Student: Which surface does this minibinder cover on its target, an OST-HTH/LOTUS domain-containing protein from Flavobacterium?

The target, possibly one domain of the protein: YLNIIDKAFEISINEEDEAFIAHVGSSIRKIDPSFDPRTYGFRNLTQLFESINKYEILKNVVNGLNQPLVKLKS

The starting binder, 91 residues long: SVLYLIYLFKKLAEKYKKILEENYGELEDEQAAKEGAKKLLDMVLKKMEENKDNLEKVKEEARKLAKDMKVFAPLEVAAQFKEDVDEILGQ

Predicted structure:
């Protein structure tokens, strides 16, 4: 599943090379509509990204609302 | 008037709450973003009402809303939302 995740991340990154997790989810649906993190034992995409060493989850708050980002580790 | 401008944004928010319901997938991460987008609409409308004596503040909040919607909504929905906001503000 890493190939699908990496592709979805690449098309979802913004100008800062960070991607909102929800946008990654939308991109995954376009690449592979059958993809589901629960197939691999993860509750959601955030948990799946936390399991992958090269990715880092960033806490992000927009207008008082949580909207997590993911990026590649430096 | 400022009140009419706020009314137009209320109608826009009603329209987009329906559109948002139709444009997210079932993943928990996407559903959270959908609920965030709906909350964002309500929060900004309340802030516009609290500033009904300040036209420039209401316009500023509308522009910020269009920018923030790109965070919570699918990019194609957010782009259309920004066009609709710009149309209201150009009147």
């Amino acid at each position: 599943y890493l190939n699908i995740i990496d592709k979805a991340f690449e098309i979802s990154i913004n100008e800062e090379d960070e991607a909102f997790i929800a946008h990654v989810g939308s991109s995954i649906r376009k690449i592979d509509p059958s993809f589901d993190p629960r197939t691999y034992g993860f509750r959601n995409l955030t948990q799946l990204f936390e399991s992958i060493n090269k990715y880092e989850i960033l806490k992000n708050v927009v207008n008082g609302l949580n909207q997590p980002l993911v990026k590649l580790k430096s | 008037s400022v009140l009419y401008l706020i009314y137009l944004f209320k109608k826009l928010a009603e329209k987009y709450k329906k559109i948002l319901e139709e444009n997210y997938g079932e993943l928990e991460d996407e559903q959270a973003a959908k609920e965030g987008a709906k909350k964002l609409l309500d929060m900004v409308l309340k802030k516009m009402e609290e500033n009904k004596d300040n036209l420039e503040k209401v316009k500023e909040e509308a522009r910020k809303l269009a920018k923030d919607m790109k965070v919570f909504a699918p990019l194609e929905v957010a782009a259309q939302f920004k066009e609709d906001v710009d149309e209201i503000l150009g009147q």

Tutor: It covers a helical surface and neighboring loops. Binder residues 27 to 30, where a loop enters helix 2, meet the target around Ile21, Arg29, Pro37 and Arg43 to Thr46. Later residues of helix 2, together with helix 3, lie against the target loop bearing Val62, Asn63, Leu65 and Gln67. All structures and binding changes here are computed predictions, not observations.

Student: If the binder variant Glu76Asn were made, would it lose grip on the target?

Tutor: No, its predicted grip stays the same. Glu76, in helix 4, only grazes the target's Lys30, and asparagine makes no lasting contact, so there seems little to lose. The starting design remains our reference, meaning the best so far.

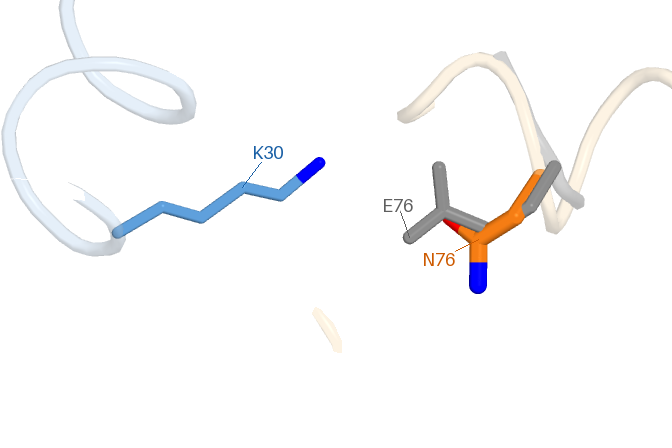
Glu76Asn near target Lys30, with the old side chain gray, the new one orange and target residues blue. Throughout, dashed lines are the polar contacts of just the one model drawn; the text counts only contacts that most of the models share.

Student: Would ordering Tyr24Gln give me a better binder than I have now?

Tutor: No, a worse one is predicted. The loop tyrosine brushes the target's Arg29, while glutamine has no steady partner. New contacts appear elsewhere, so the interface doesn't readily explain the loss. The ring may help shape the binder's loop.

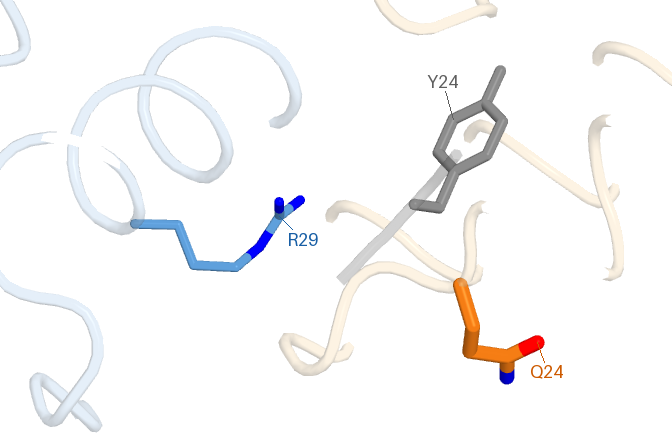
Tyr24Gln near target Arg29.

Student: How would you rate Leu27Phe for binding?

Tutor: Harmful, most likely, in the model. This loop leucine rests on the target's Pro37 and Leu45. Phenylalanine also reaches Gly25, Ile28 and Phe35 there, but binder Glu30 stops packing against target Arg29. Perhaps the bulky ring displaces its neighbors: touching more need not mean fitting better.

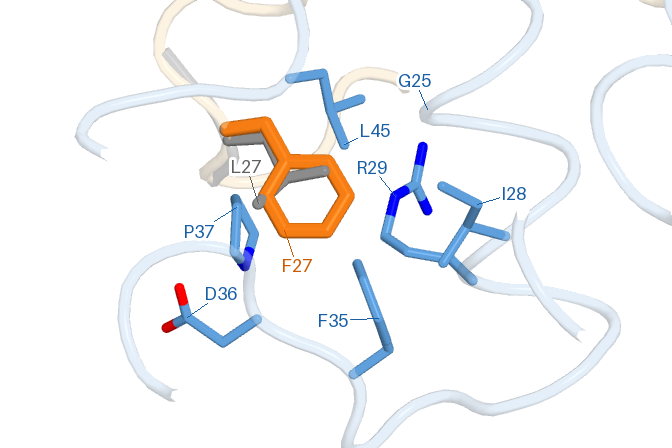
Leu27Phe among target residues including Ile28, Phe35, Pro37 and Leu45.

Student: Is Glu28Met an upgrade over the reference?

Tutor: No, it's a predicted downgrade. Glu28, early in helix 2, forms a salt bridge with the target's Arg43 and a hydrogen bond to its Asn44. Uncharged methionine merely skims both, and losing those polar links probably accounts for the drop.

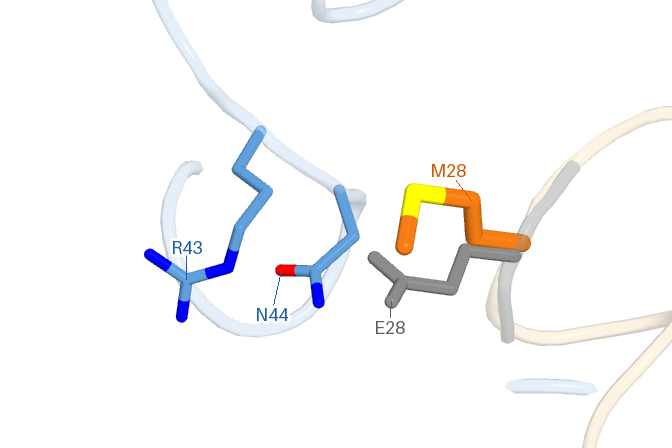
Glu28Met beside target Arg43 and Asn44.

Student: What does Asp29Glu do to affinity?

Tutor: It raises the predicted affinity, and this variant becomes the reference. Both acids reach from helix 2 to the target's Ile21, Asn44 and Leu45, hydrogen bonding to the backbone of Leu45 and Thr46 and to the Thr46 side chain. Nearby, binder Leu27 trades target Leu45 for Gly25. Since the acid's partners are unchanged, the reason is uncertain, but an extra methylene may let it bond with better geometry.

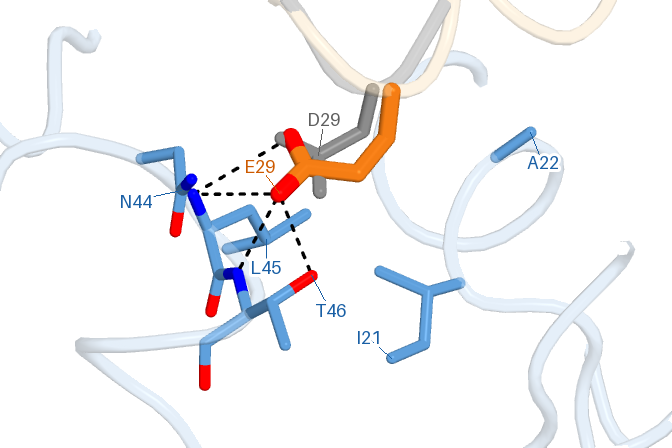
Asp29Glu with target Ile21, Ala22, Asn44, Leu45 and Thr46.

Student: Would adding Glu76His loosen the binder's grip?

Tutor: No, the modelled grip holds, and the reference stands. In this reference, Glu76 forms a salt bridge with target Lys30, whereas histidine has no stable contact. The bridge appears dispensable, as charge pairs exposed to water often are.

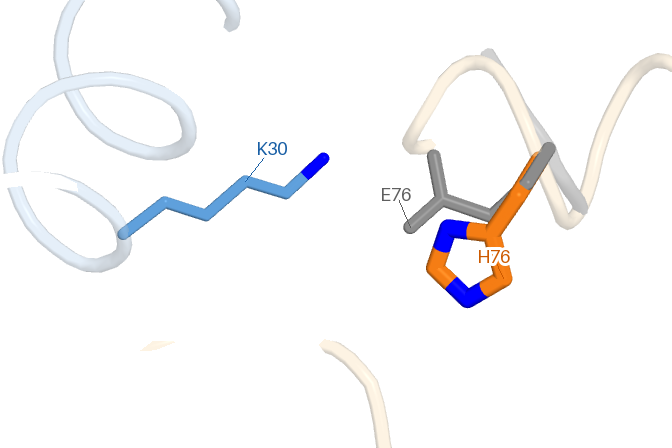
Glu76His near target Lys30.

Student: Would I get a better binder by ordering Val44Met?

Tutor: No, an equivalent one is expected, so valine stays. It lightly touches target Asn63 from helix 2, and methionine finds no steady contact despite its length. Binder Leu40 gains target Leu65, while binder Val71 loses its backbone hydrogen bond to Gln67, changes that may offset each other.

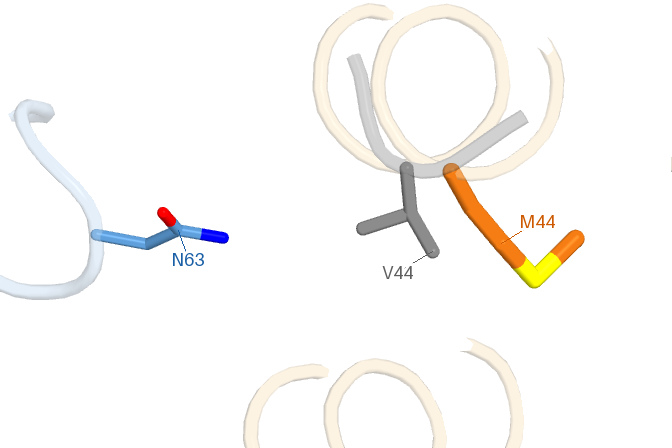
Val44Met near target Asn63.

Student: How does Glu30Leu rate as a replacement?

Tutor: Most likely harmful to predicted binding. Glu30, in helix 2, lies against the target's Gly25 and Ser26 and pairs with its Arg29. Leucine keeps that packing and adds target Ala22, but cannot form the salt bridge. Extra nonpolar contact apparently doesn't repay the lost charge.

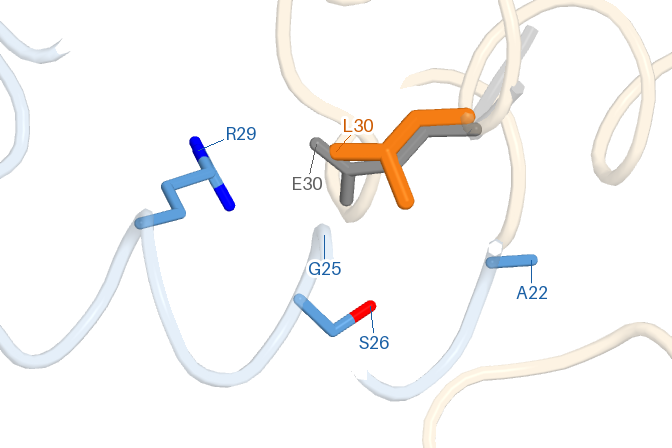
Glu30Leu facing target Ala22, Gly25, Ser26 and Arg29.

Student: Would Asp68Leu be an upgrade?

Tutor: No, it's computed to be a sideways move, and isn't kept. Asp68, in helix 3, touches target Val62 and hydrogen bonds to Asn63, while leucine only grazes them. Other contacts with that target loop also go, but binder Asn23 and Glu29 gain contacts with target Arg29 and Ala22, respectively, which may compensate.

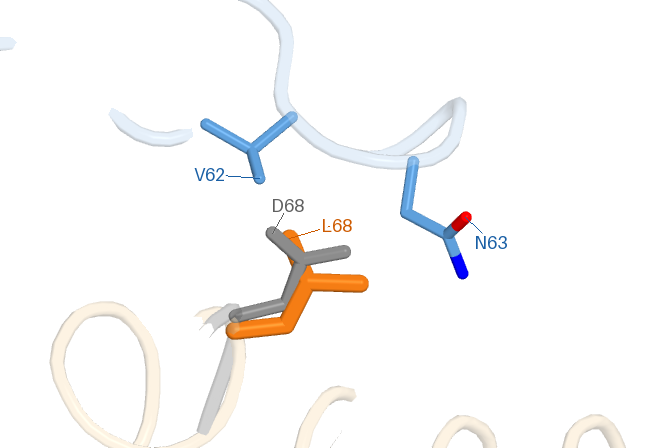
Asp68Leu beside target Val62 and Asn63.

Student: What happens to affinity with Glu30Ala?

Tutor: Predicted affinity falls sharply. Alanine gives up both the salt bridge to target Arg29 and the packing against Gly25 and Ser26. Leucine retains that packing and suffers less, suggesting that reach and charge both contribute.

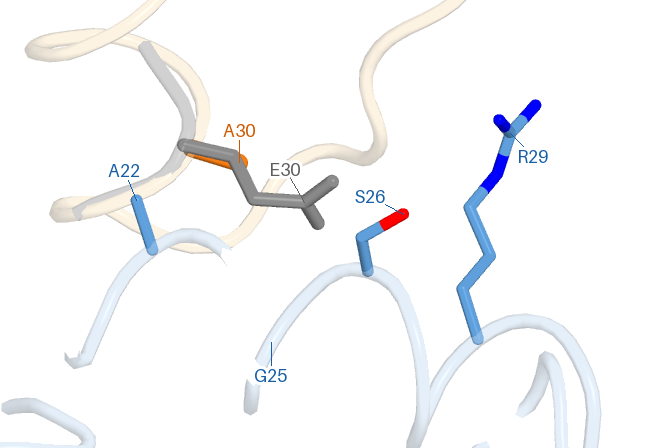
Glu30Ala with target Ala22, Gly25, Ser26 and Arg29.

Student: Would a Glu30Tyr variant lose grip?

Tutor: Yes, its predicted grip loosens greatly. The model cannot place this variant reliably, so its contacts are unknown. Tyrosine lacks the charge that pairs with target Arg29, and its ring may be too large against the target helix.

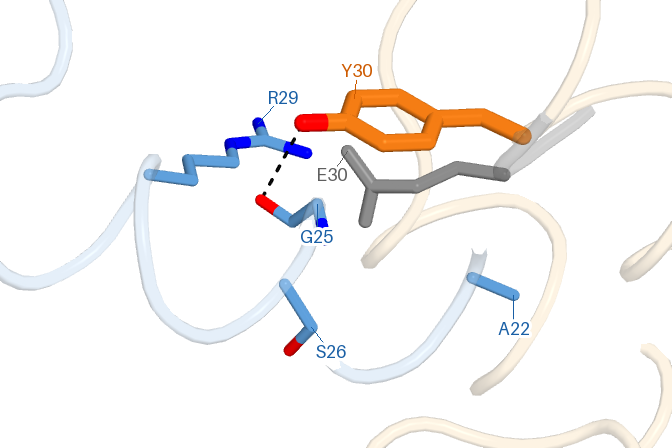
Glu30Tyr with target Ala22, Gly25, Ser26 and Arg29.

Student: If I ordered Phe72Ala, would I have a better binder?

Tutor: No, a much worse one is predicted. Phe72, in helix 3, lies against the target's Val62, Leu65 and Gln67, and alanine holds none of them. Binder Lys39, Leu40 and Asp68 also lose packing against that loop, although binder Asn23 and Tyr24 gain contacts elsewhere. The ring plausibly seats this whole side of the interface.

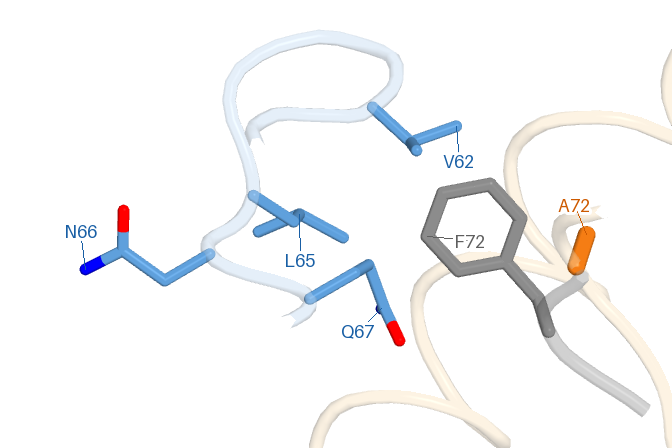
Phe72Ala beside target Val62, Leu65, Asn66 and Gln67.

Student: What's your rating of Glu29Leu?

Tutor: Very harmful, most likely, going by the prediction. No trustworthy bound arrangement emerges, so the explanation rests on chemistry. Leucine's side chain cannot accept the hydrogen bonds that target Leu45 and Thr46 offer to either aspartate or glutamate, which probably removes an anchor.

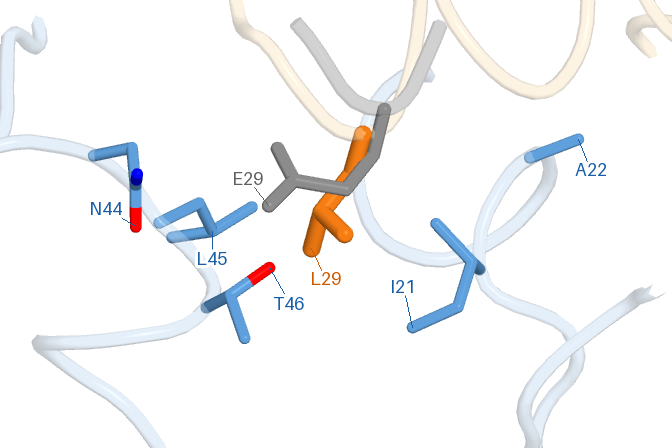
Glu29Leu with target Ile21, Ala22, Asn44, Leu45 and Thr46.

Student: Does Ala73Val count as an upgrade?

Tutor: No, it's modelled as a downgrade. Both residues hydrogen bond to target His23 through their backbone, so the contacts don't explain it. Branched valine may be awkward in this binder loop.

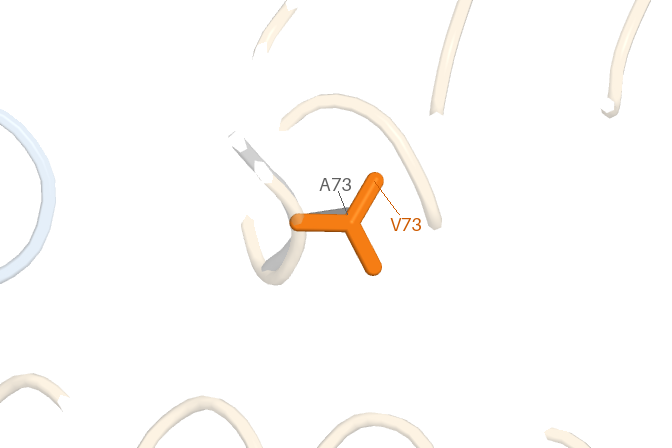
Ala73Val, with no target residue close enough to be drawn.

Student: How does Gly36Ser affect affinity?

Tutor: It raises the computed affinity, so Ser36 joins Glu29 in the reference. Glycine, in helix 2, hardly reaches target Leu65. Serine packs against it, and binder Leu40 now does too. A small side chain may fill a gap, and replacing flexible glycine may also steady the helix.

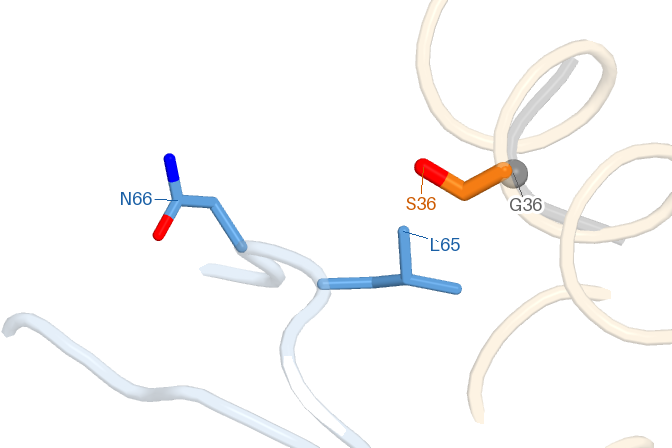
Gly36Ser beside target Leu65 and Asn66.

Student: Would Lys39Leu cost the binder any grip?

Tutor: No, the expected grip is about the same, and lysine stays. Either side chain packs against target Leu65 from helix 2, suggesting that lysine's carbon chain already does the job. Binder Glu28 loses its salt bridge to target Arg43 without an evident net penalty.

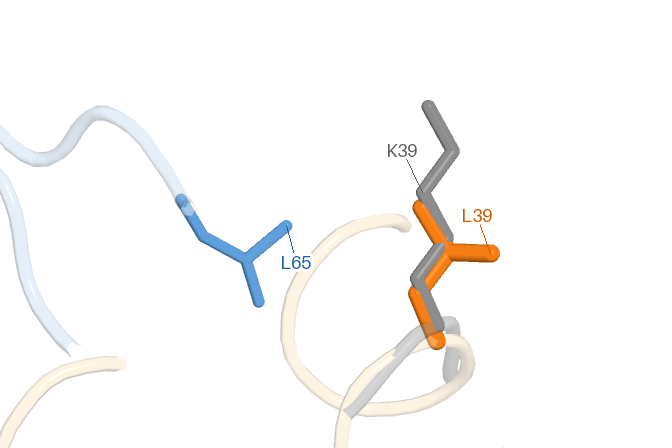
Lys39Leu beside target Leu65.

Student: Would ordering Glu76Tyr get me a better binder?

Tutor: No, an equivalent one is predicted, and it isn't carried forward. The salt bridge to target Lys30 disappears, and tyrosine finds no lasting contact. As with asparagine and histidine, this helix 4 position seems to matter little.

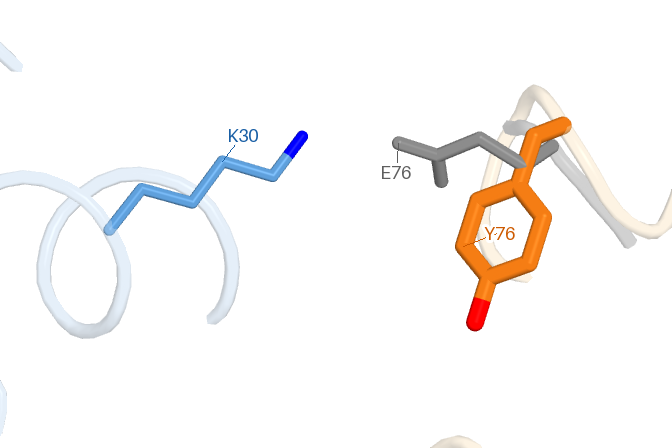
Glu76Tyr near target Lys30.

Student: Which design comes out best overall?

Tutor: Asp29Glu + Gly36Ser, which is predicted to bind far better than the starting design and has a confidently modelled interface.

Its sequence: SVLYLIYLFKKLAEKYKKILEENYGELEEEQAAKESAKKLLDMVLKKMEENKDNLEKVKEEARKLAKDMKVFAPLEVAAQFKEDVDEILGQ

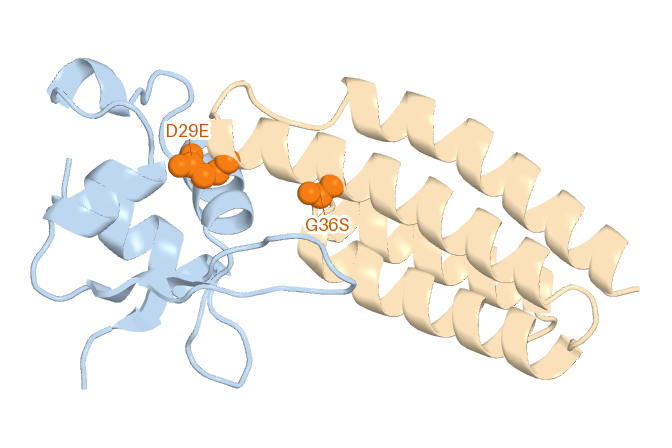
The whole final complex, with the target pale blue, the binder pale orange, and the Glu29 and Ser36 side chains as orange spheres.

Student: So what does this target want from a binder?

Tutor: The predictions favor an acidic start to helix 2. Binder position 29 needs a hydrogen bond acceptor for target Leu45 and Thr46, with glutamate preferred to aspartate. Glu30 suits the target's Arg29, and Glu28 suits its Arg43 and Asn44, though the Arg43 salt bridge itself may be expendable.

At the target loop around Val62 and Leu65, they favor close packing, with a large hydrophobic side chain like Phe72 on the binder and serine over glycine at 36. Binder Leu40, Met43 and Val71 also pack there, but their preferences are untested.

They argue against exchanging those acids for nonpolar or aromatic residues, trimming Phe72 to alanine, enlarging Leu27 or Ala73, and putting glutamine in place of Tyr24. Binder positions 39, 44, 68 and 76 tolerate the replacements tried, with no predicted gain in binding.